# Reading a nanobody interface with a MerR family regulator

A lone tryptophan, set in a helix beside a histidine, marks this site on the MerR family DNA-binding transcriptional regulator of Lactobacillus delbrueckii. The binder is a nanobody (VHH). Every structure and outcome here reflects a computer prediction of the interface, not a laboratory measurement.

Target sequence: MNEELIKTGDFAKMCAVTKKALYVYEAKGLLKPAVVKDNGYRYYRLEQVDQVATIRHWAAACRRLGTFSP

Starting nanobody: QVQLVESGGGSVQAGGSLRLSCAASGYISSRSSFAWFRQAPGKGDERVAVIFISVGETNYADSVKGRFTISQDNAKNTVYLQMNSLKPEDTALYYCASLQLLSISSAQINWGQGTQVTVSS

Backbone model:
């Protein structure tokens, strides 16, 4: 049912993060787009909102403990 | 309150394998994530692997990609770290942590005590 593809810019707004944050998450292997089309455009699915929230909470916890960011 | 107990650490020769377990007690929701961290003497902590329980997605530090695998057994509330092709550089205290997402703005994190892994040449 959540098969709709959401472009990176729209997904960033939904998650209250920047597009740069999403690119950083992908580069670090923390969150990958659901689809990367042949033209290089990245798309996410709605259920990935929880993953962004989880990454942000891991990062906050790591900062409090002095560990590397996830 | 969730408690985490790691097991499976020990000593092994380079090239060897070990499997770590992280057993969780208490309630673990589908909105949970588990991670393995390691700390070597004189170094900051390194996030080794993460799993997002609901979707099963995983993530690895570059230093362990292709060698380590995080997995879950939801029936036993247990997360594993399979470590293959071990190197002396992998020597560290390995500990797991759980993150339970309560809302977009709120999460509960629990930390294990750790299990030592020592890899000799």
């Amino acid at each position: 049912m959540n098969e709709e593809l959401i472009k990176t810019g729209d997904f960033a707004k939904m998650c209250a993060v920047t597009k740069k944050a999403l690119y950083v998450y992908e580069a670090k292997g923390l969150l990958k787009p659901a689809v990367v089309k042949d033209n290089g455009y990245r798309y996410y699915r709605l259920e990935q909102v929880d993953q962004v929230a989880t990454i942000r909470h891991w990062a906050a916890a790591c900062r409090r403990l002095g560990t590397f960011s996830p | 309150q969730v408690q985490l107990v790691e097991s499976g650490g020990g000593s092994v020769q380079a090239g060897g394998s070990l499997r770590l377990s992280c057993a969780a007690s208490g309630y673990i929701s589908s909105r949970s994530s588990f991670a393995w961290f390691r700390q070597a003497p004189g170094k900051g902590d390194e996030r080794v692997a993460v799993i997002f329980i609901s979707v099963g997605e995983t993530n690895y530090a570059d230093s362990v990609k292709g060698r380590f695998t995080i997995s879950q057994d939801n029936a036993k509330n247990t997360v594993y770290l399979q470590m293959n092709s071990l190197k002396p550089e992998d020597t560290a205290l390995y500990y797991c942590a759980s993150l339970q997402l309560l809302s977009i703005s709120s999460a509960q994190i629990n930390w294990g005590q750790g299990t030592q892994v020592t890899v000799s040449s």

Numbering is sequential along each chain and follows no antibody scheme. At the start, the nanobody surrounds target Trp58 with Ser33 and Ala35 from the binding loop CDR1, Phe37 from the framework, and Ala97 and Leu99 from CDR3. Each variant is made from, and compared with, the best design so far.

## Ala107Leu

Q: What happens when Ala107 in CDR3 grows into leucine?

A: Ala107Leu is predicted to bind far more weakly. Alanine rests against target His57, whereas the leucine variant cannot be placed reliably on the target. There may be room here for only a small side chain.

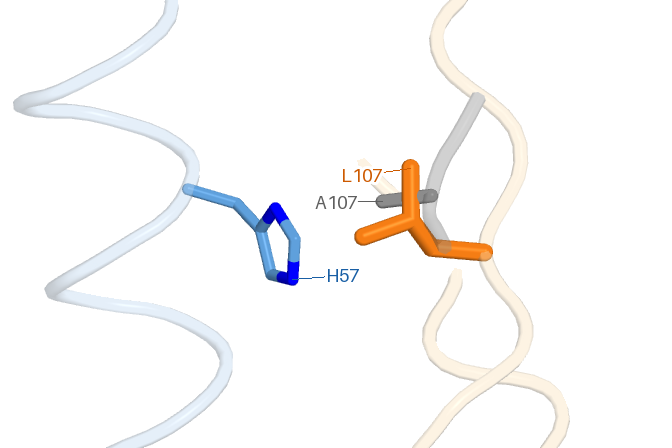
Ala107Leu beside target His57, with the old side chain gray, the new one orange and the target blue. The close-ups each come from a single predicted structure, whose polar contacts are dashed; the text counts only contacts that most of the models share.

## Arg31Ser and Phe34Trp

Q: How does CDR1 respond to trading an arginine for serine and enlarging an aromatic ring?

A: Together, Arg31Ser and Phe34Trp give tighter predicted binding, and both are carried forward. Arg31's salt bridge to target Asp50 disappears, serine finds no lasting partner, and binder Leu99 loses contact with target Thr54. Either ring at position 34 only grazes target Trp58. These contacts do not explain the gain, and neither substitution can be credited alone.

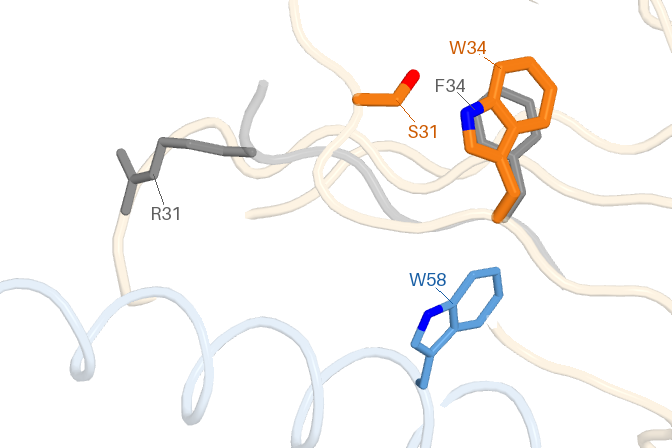
Arg31Ser and Phe34Trp with target Trp58, the old binder laid onto the new pose.

## Ile104Tyr

Q: What does tyrosine do in place of Ile104 in CDR3?

A: With Ile104Tyr, the nanobody is predicted to bind more tightly and becomes the best design so far. Isoleucine touches target Val49 and makes a backbone hydrogen bond to target His57. Tyrosine keeps both, adds packing against target Cys15 and Ala53, and hydrogen-bonds to target Arg56 and the Cys15 backbone. A broad ring with a polar tip seems to suit this mixed surface, even though binder Phe37 loses contact with target Leu65.

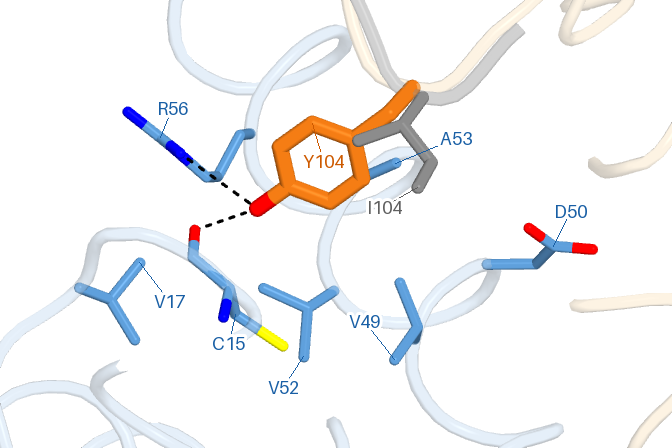
Ile104Tyr among target Cys15, Val17, Val49, Asp50, Val52, Ala53 and Arg56.

## Trp34Gly and Leu99Val

Q: What follows from shrinking side chains in CDR1 and CDR3 together?

A: Predicted binding is much weaker with Trp34Gly and Leu99Val. Position 34 still barely reaches target Trp58. Valine keeps leucine's contacts with target Thr54 and Trp58 but loses His57. Binder Ile109 also leaves target Trp58, while binder Glu57 gains a hydrogen bond to target Gln51. Thinner packing, a loop loosened by glycine, or both could be responsible.

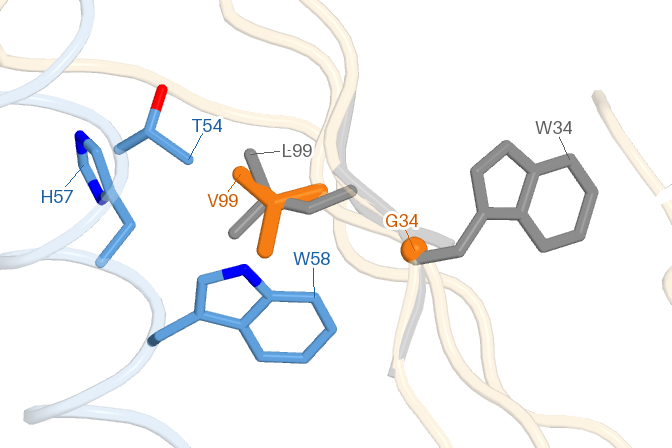
Leu99Val and Trp34Gly with target Thr54, His57 and Trp58.

## Tyr104Pro

Q: How does proline fare at position 104 of CDR3?

A: Tyr104Pro is predicted to bind more weakly. Tyrosine's packing and hydrogen bonds give way to faint contact with target Ala53 and His57. Proline is short, restricts the backbone and lacks an amide hydrogen, any of which may contribute.

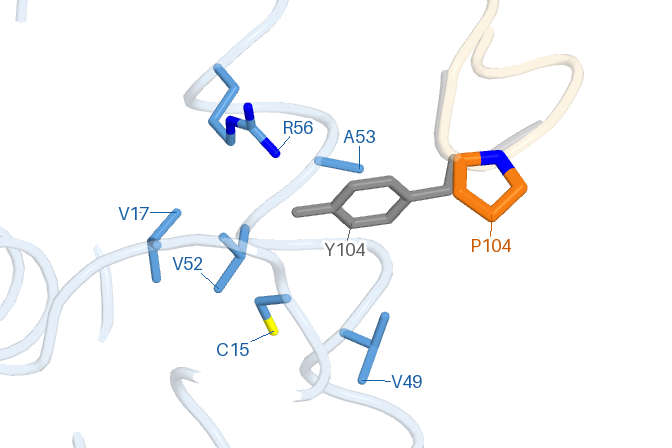
Tyr104Pro among target Cys15, Val17, Val49, Val52, Ala53 and Arg56.

## Leu99Ile

Q: What comes of swapping Leu99 in CDR3 for its isomer?

A: Leu99Ile weakens predicted binding. Isoleucine retains contact with target His57 and Trp58 but not Thr54, and binder Ile109 again leaves target Trp58. Since size is unchanged, branching next to the backbone, a feature shared with valine, may be the difficulty.

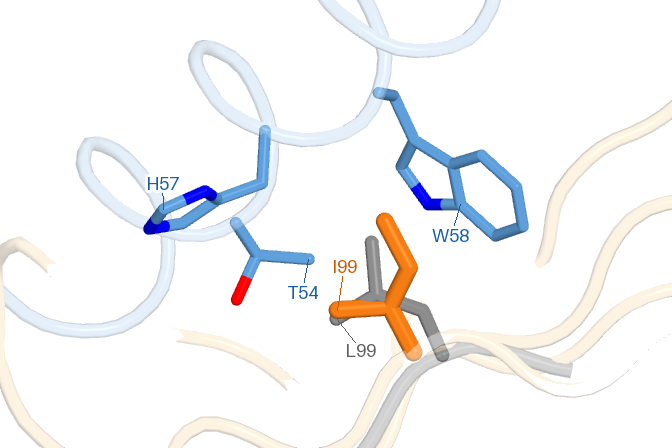
Leu99Ile with target Thr54, His57 and Trp58.

## Asn59Leu and Leu99Ile

Q: What if that isoleucine comes with a leucine in CDR2?

A: The variant carrying Asn59Leu and Leu99Ile is expected to bind far more weakly. Asn59 hydrogen-bonds to the backbone of target Lys28 and lies against Leu30, but after the substitutions no dependable binding arrangement emerges. The drop exceeds that of Leu99Ile alone, suggesting that asparagine's polar amide matters.

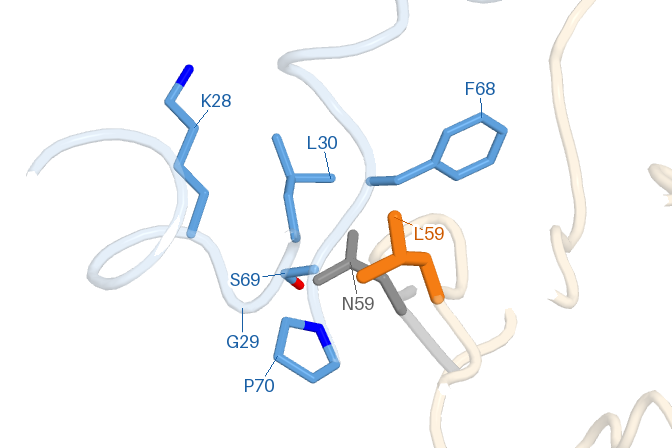
Asn59Leu with target Lys28, Gly29, Leu30, Phe68, Ser69 and Pro70.

## Tyr104Leu

Q: How does leucine compare with tyrosine at position 104 of CDR3?

A: Tyr104Leu is modelled as binding more weakly. Leucine keeps only what isoleucine has: packing with target Val49 and the backbone bond to target His57. Binder Phe37 regains target Leu65, which apparently cannot make up for tyrosine's reach and extra hydrogen bonds.

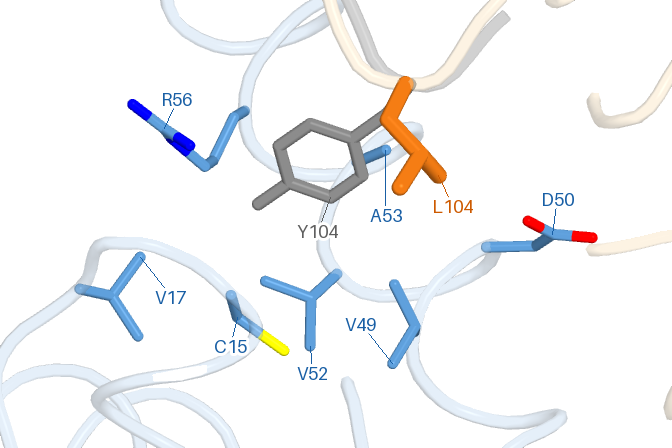
Tyr104Leu among target Cys15, Val17, Val49, Asp50, Val52, Ala53 and Arg56.

## Ser33Val and Ala35Leu

Q: What do two larger, more hydrophobic side chains do in CDR1?

A: Ser33Val with Ala35Leu sharply weakens predicted binding. Both original residues sit against target Trp58, and serine also hydrogen-bonds to it. The variant has no trustworthy position on the target, perhaps because it crowds the tryptophan, lacks the hydroxyl, or both.

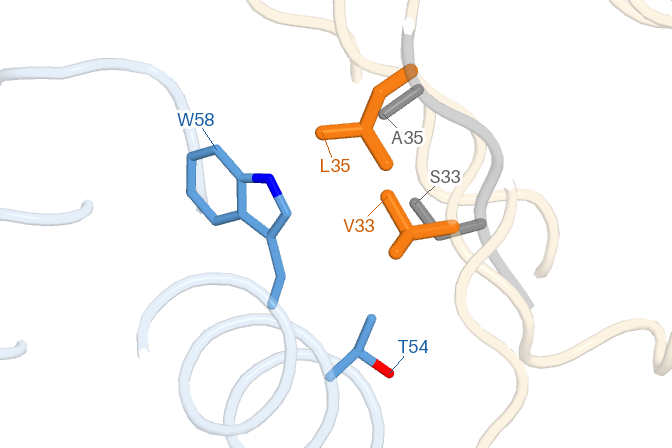
Ser33Val and Ala35Leu with target Thr54 and Trp58.

## Glu57Ile

Q: What is the effect of replacing the charged Glu57 in CDR2 with isoleucine?

A: Glu57Ile is predicted to bind more tightly and joins the best design so far. Glutamate only brushes target Lys32, while isoleucine settles against target Leu30, plausibly extending the hydrophobic interface. In the binder's framework, Arg47 also gains contact with target Cys62.

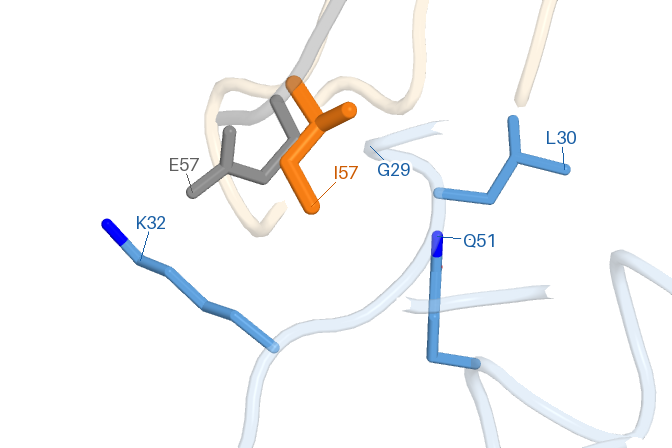
Glu57Ile with target Gly29, Leu30, Lys32 and Gln51.

## Phe52Ser

Q: What happens when Phe52 in CDR2 becomes small and polar?

A: Computed binding is far weaker with Phe52Ser. The phenyl ring spans target Leu30, Gln51, Thr54, Ile55 and Trp58, and serine holds none of them steadily. Binder Val55 picks up target Gln51, but much of this patch is probably left poorly covered.

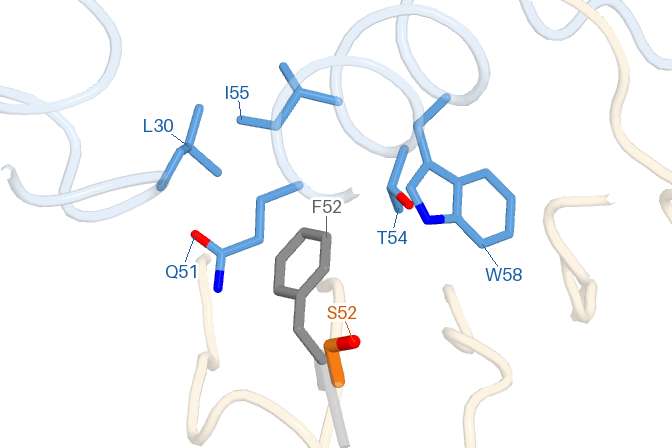
Phe52Ser with target Leu30, Gln51, Thr54, Ile55 and Trp58.

## Phe52Leu

Q: And if the same position takes a hydrophobic leucine?

A: Phe52Leu is also predicted to bind far more weakly. Of the ring's broad contact, only a glancing touch on target Trp58 remains, and binder Val50 loses its packing there. The patch seems to need a large, flat surface as well as hydrophobicity.

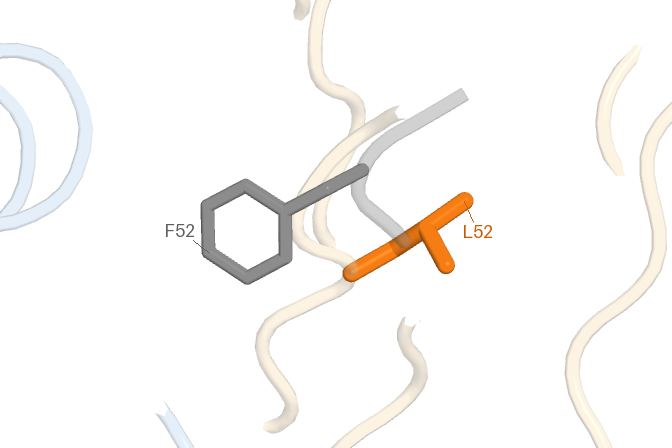
Phe52Leu, with the old binder laid onto the new pose.

## Phe52Tyr and Ser106Thr

Q: What results from adding a hydroxyl in CDR2 and a methyl in CDR3?

A: With Phe52Tyr and Ser106Thr, the nanobody is expected to bind more weakly. Tyrosine keeps all of phenylalanine's partners, but threonine loses serine's backbone hydrogen bond to target His57. Binder Arg47 gains a hydrogen bond to the target Trp58 backbone, while binder Trp111 leaves target Leu65. The lost bond is a possible cause, though neither substitution is tested alone.

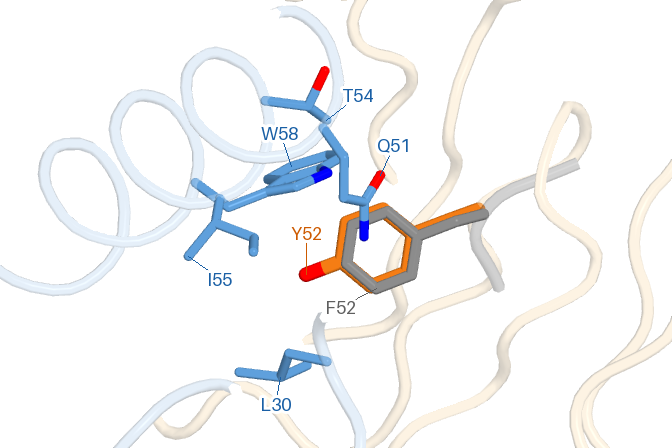
Phe52Tyr with target Leu30, Gln51, Thr54, Ile55 and Trp58.

## Ser33Asp

Q: How does a negative charge play out at position 33 of CDR1?

A: Ser33Asp greatly weakens predicted binding. Aspartate still touches target Trp58 but lacks serine's hydrogen bond to it. Binder Phe52 also loses target Ile55, and binder Ile57 loses target Leu30. Burying a charge beside the indole ring is probably costly and may disturb nearby packing.

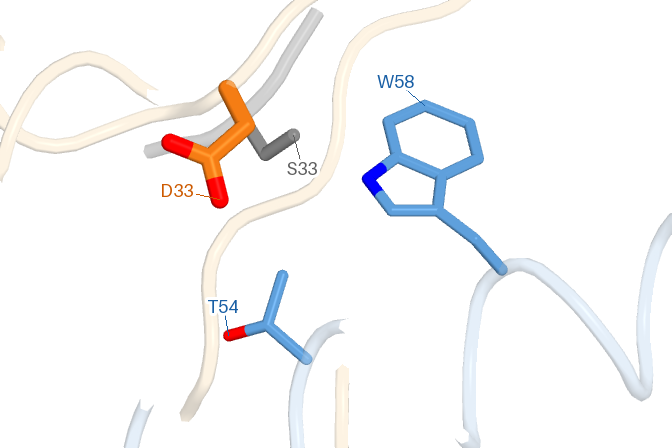
Ser33Asp with target Thr54 and Trp58.

## Trp34Val and Ser106Thr

Q: What about valine in CDR1 alongside threonine in CDR3?

A: The combination of Trp34Val and Ser106Thr is predicted to bind more weakly. Position 34 stays at the fringe of target Trp58, and position 106 again trades its backbone bond to target His57 for a faint touch. The repetition casts suspicion on threonine without clearing valine.

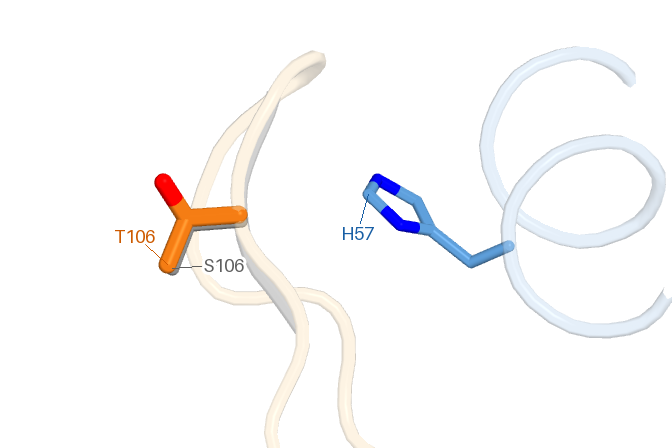
Ser106Thr beside target His57.

## Ser33Ile and Ser106Leu

Q: What happens when serines in CDR1 and CDR3 both turn hydrophobic?

A: Far weaker binding is predicted for Ser33Ile with Ser106Leu. The nanobody sits differently on the target. Position 33 moves from target Trp58 to Leu65, and the backbone bond of position 106 shifts from target His57 to Trp58. The added bulk may not fit the original arrangement.

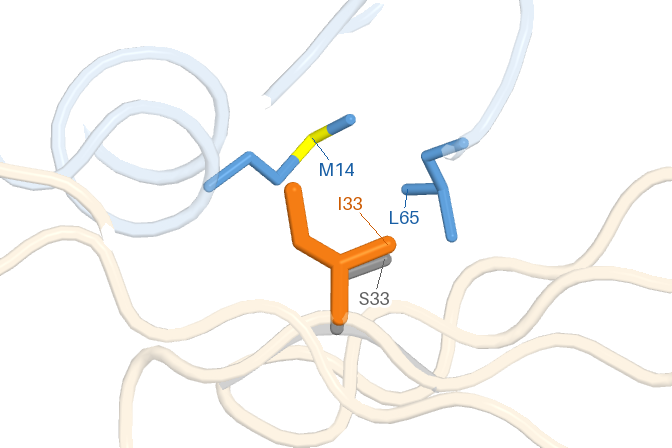
Ser33Ile with target Met14 and Leu65, the old binder laid onto the new pose.

## What this target wants from a binder

The best design overall carries Arg31Ser, Phe34Trp, Glu57Ile and Ile104Tyr. It is predicted to bind far more tightly than the start, with a confidently modelled interface.

Final nanobody: QVQLVESGGGSVQAGGSLRLSCAASGYISSSSSWAWFRQAPGKGDERVAVIFISVGITNYADSVKGRFTISQDNAKNTVYLQMNSLKPEDTALYYCASLQLLSYSSAQINWGQGTQVTVSS

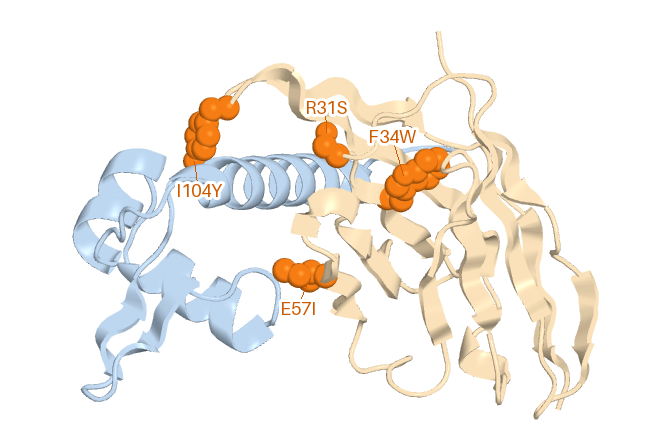
The whole final complex, target pale blue and binder pale orange, with side chains that differ from the start as orange spheres.

The predictions favor a close fit around target Trp58 and His57. On the binder, that means a small hydrogen-bonding serine at 33, alanines at 35 and 107, leucine at 99, and probably serine at 106. Binder Phe37, Val50 and Ala97 complete the tryptophan's surroundings, though no variant tests them.

On either side, the predictions favor aromatic binder residues: Phe52 across the patch from target Leu30 to Trp58, and Tyr104 where it can both pack and hydrogen-bond near target Cys15 and Arg56. Around target Leu30, they favor the binder's hydrophobic Ile57 together with its polar Asn59.

They argue against bulk or negative charge at binder position 33, leucine at 107, branching next to the backbone at 99, and removing the aromatic ring at 52 or 104.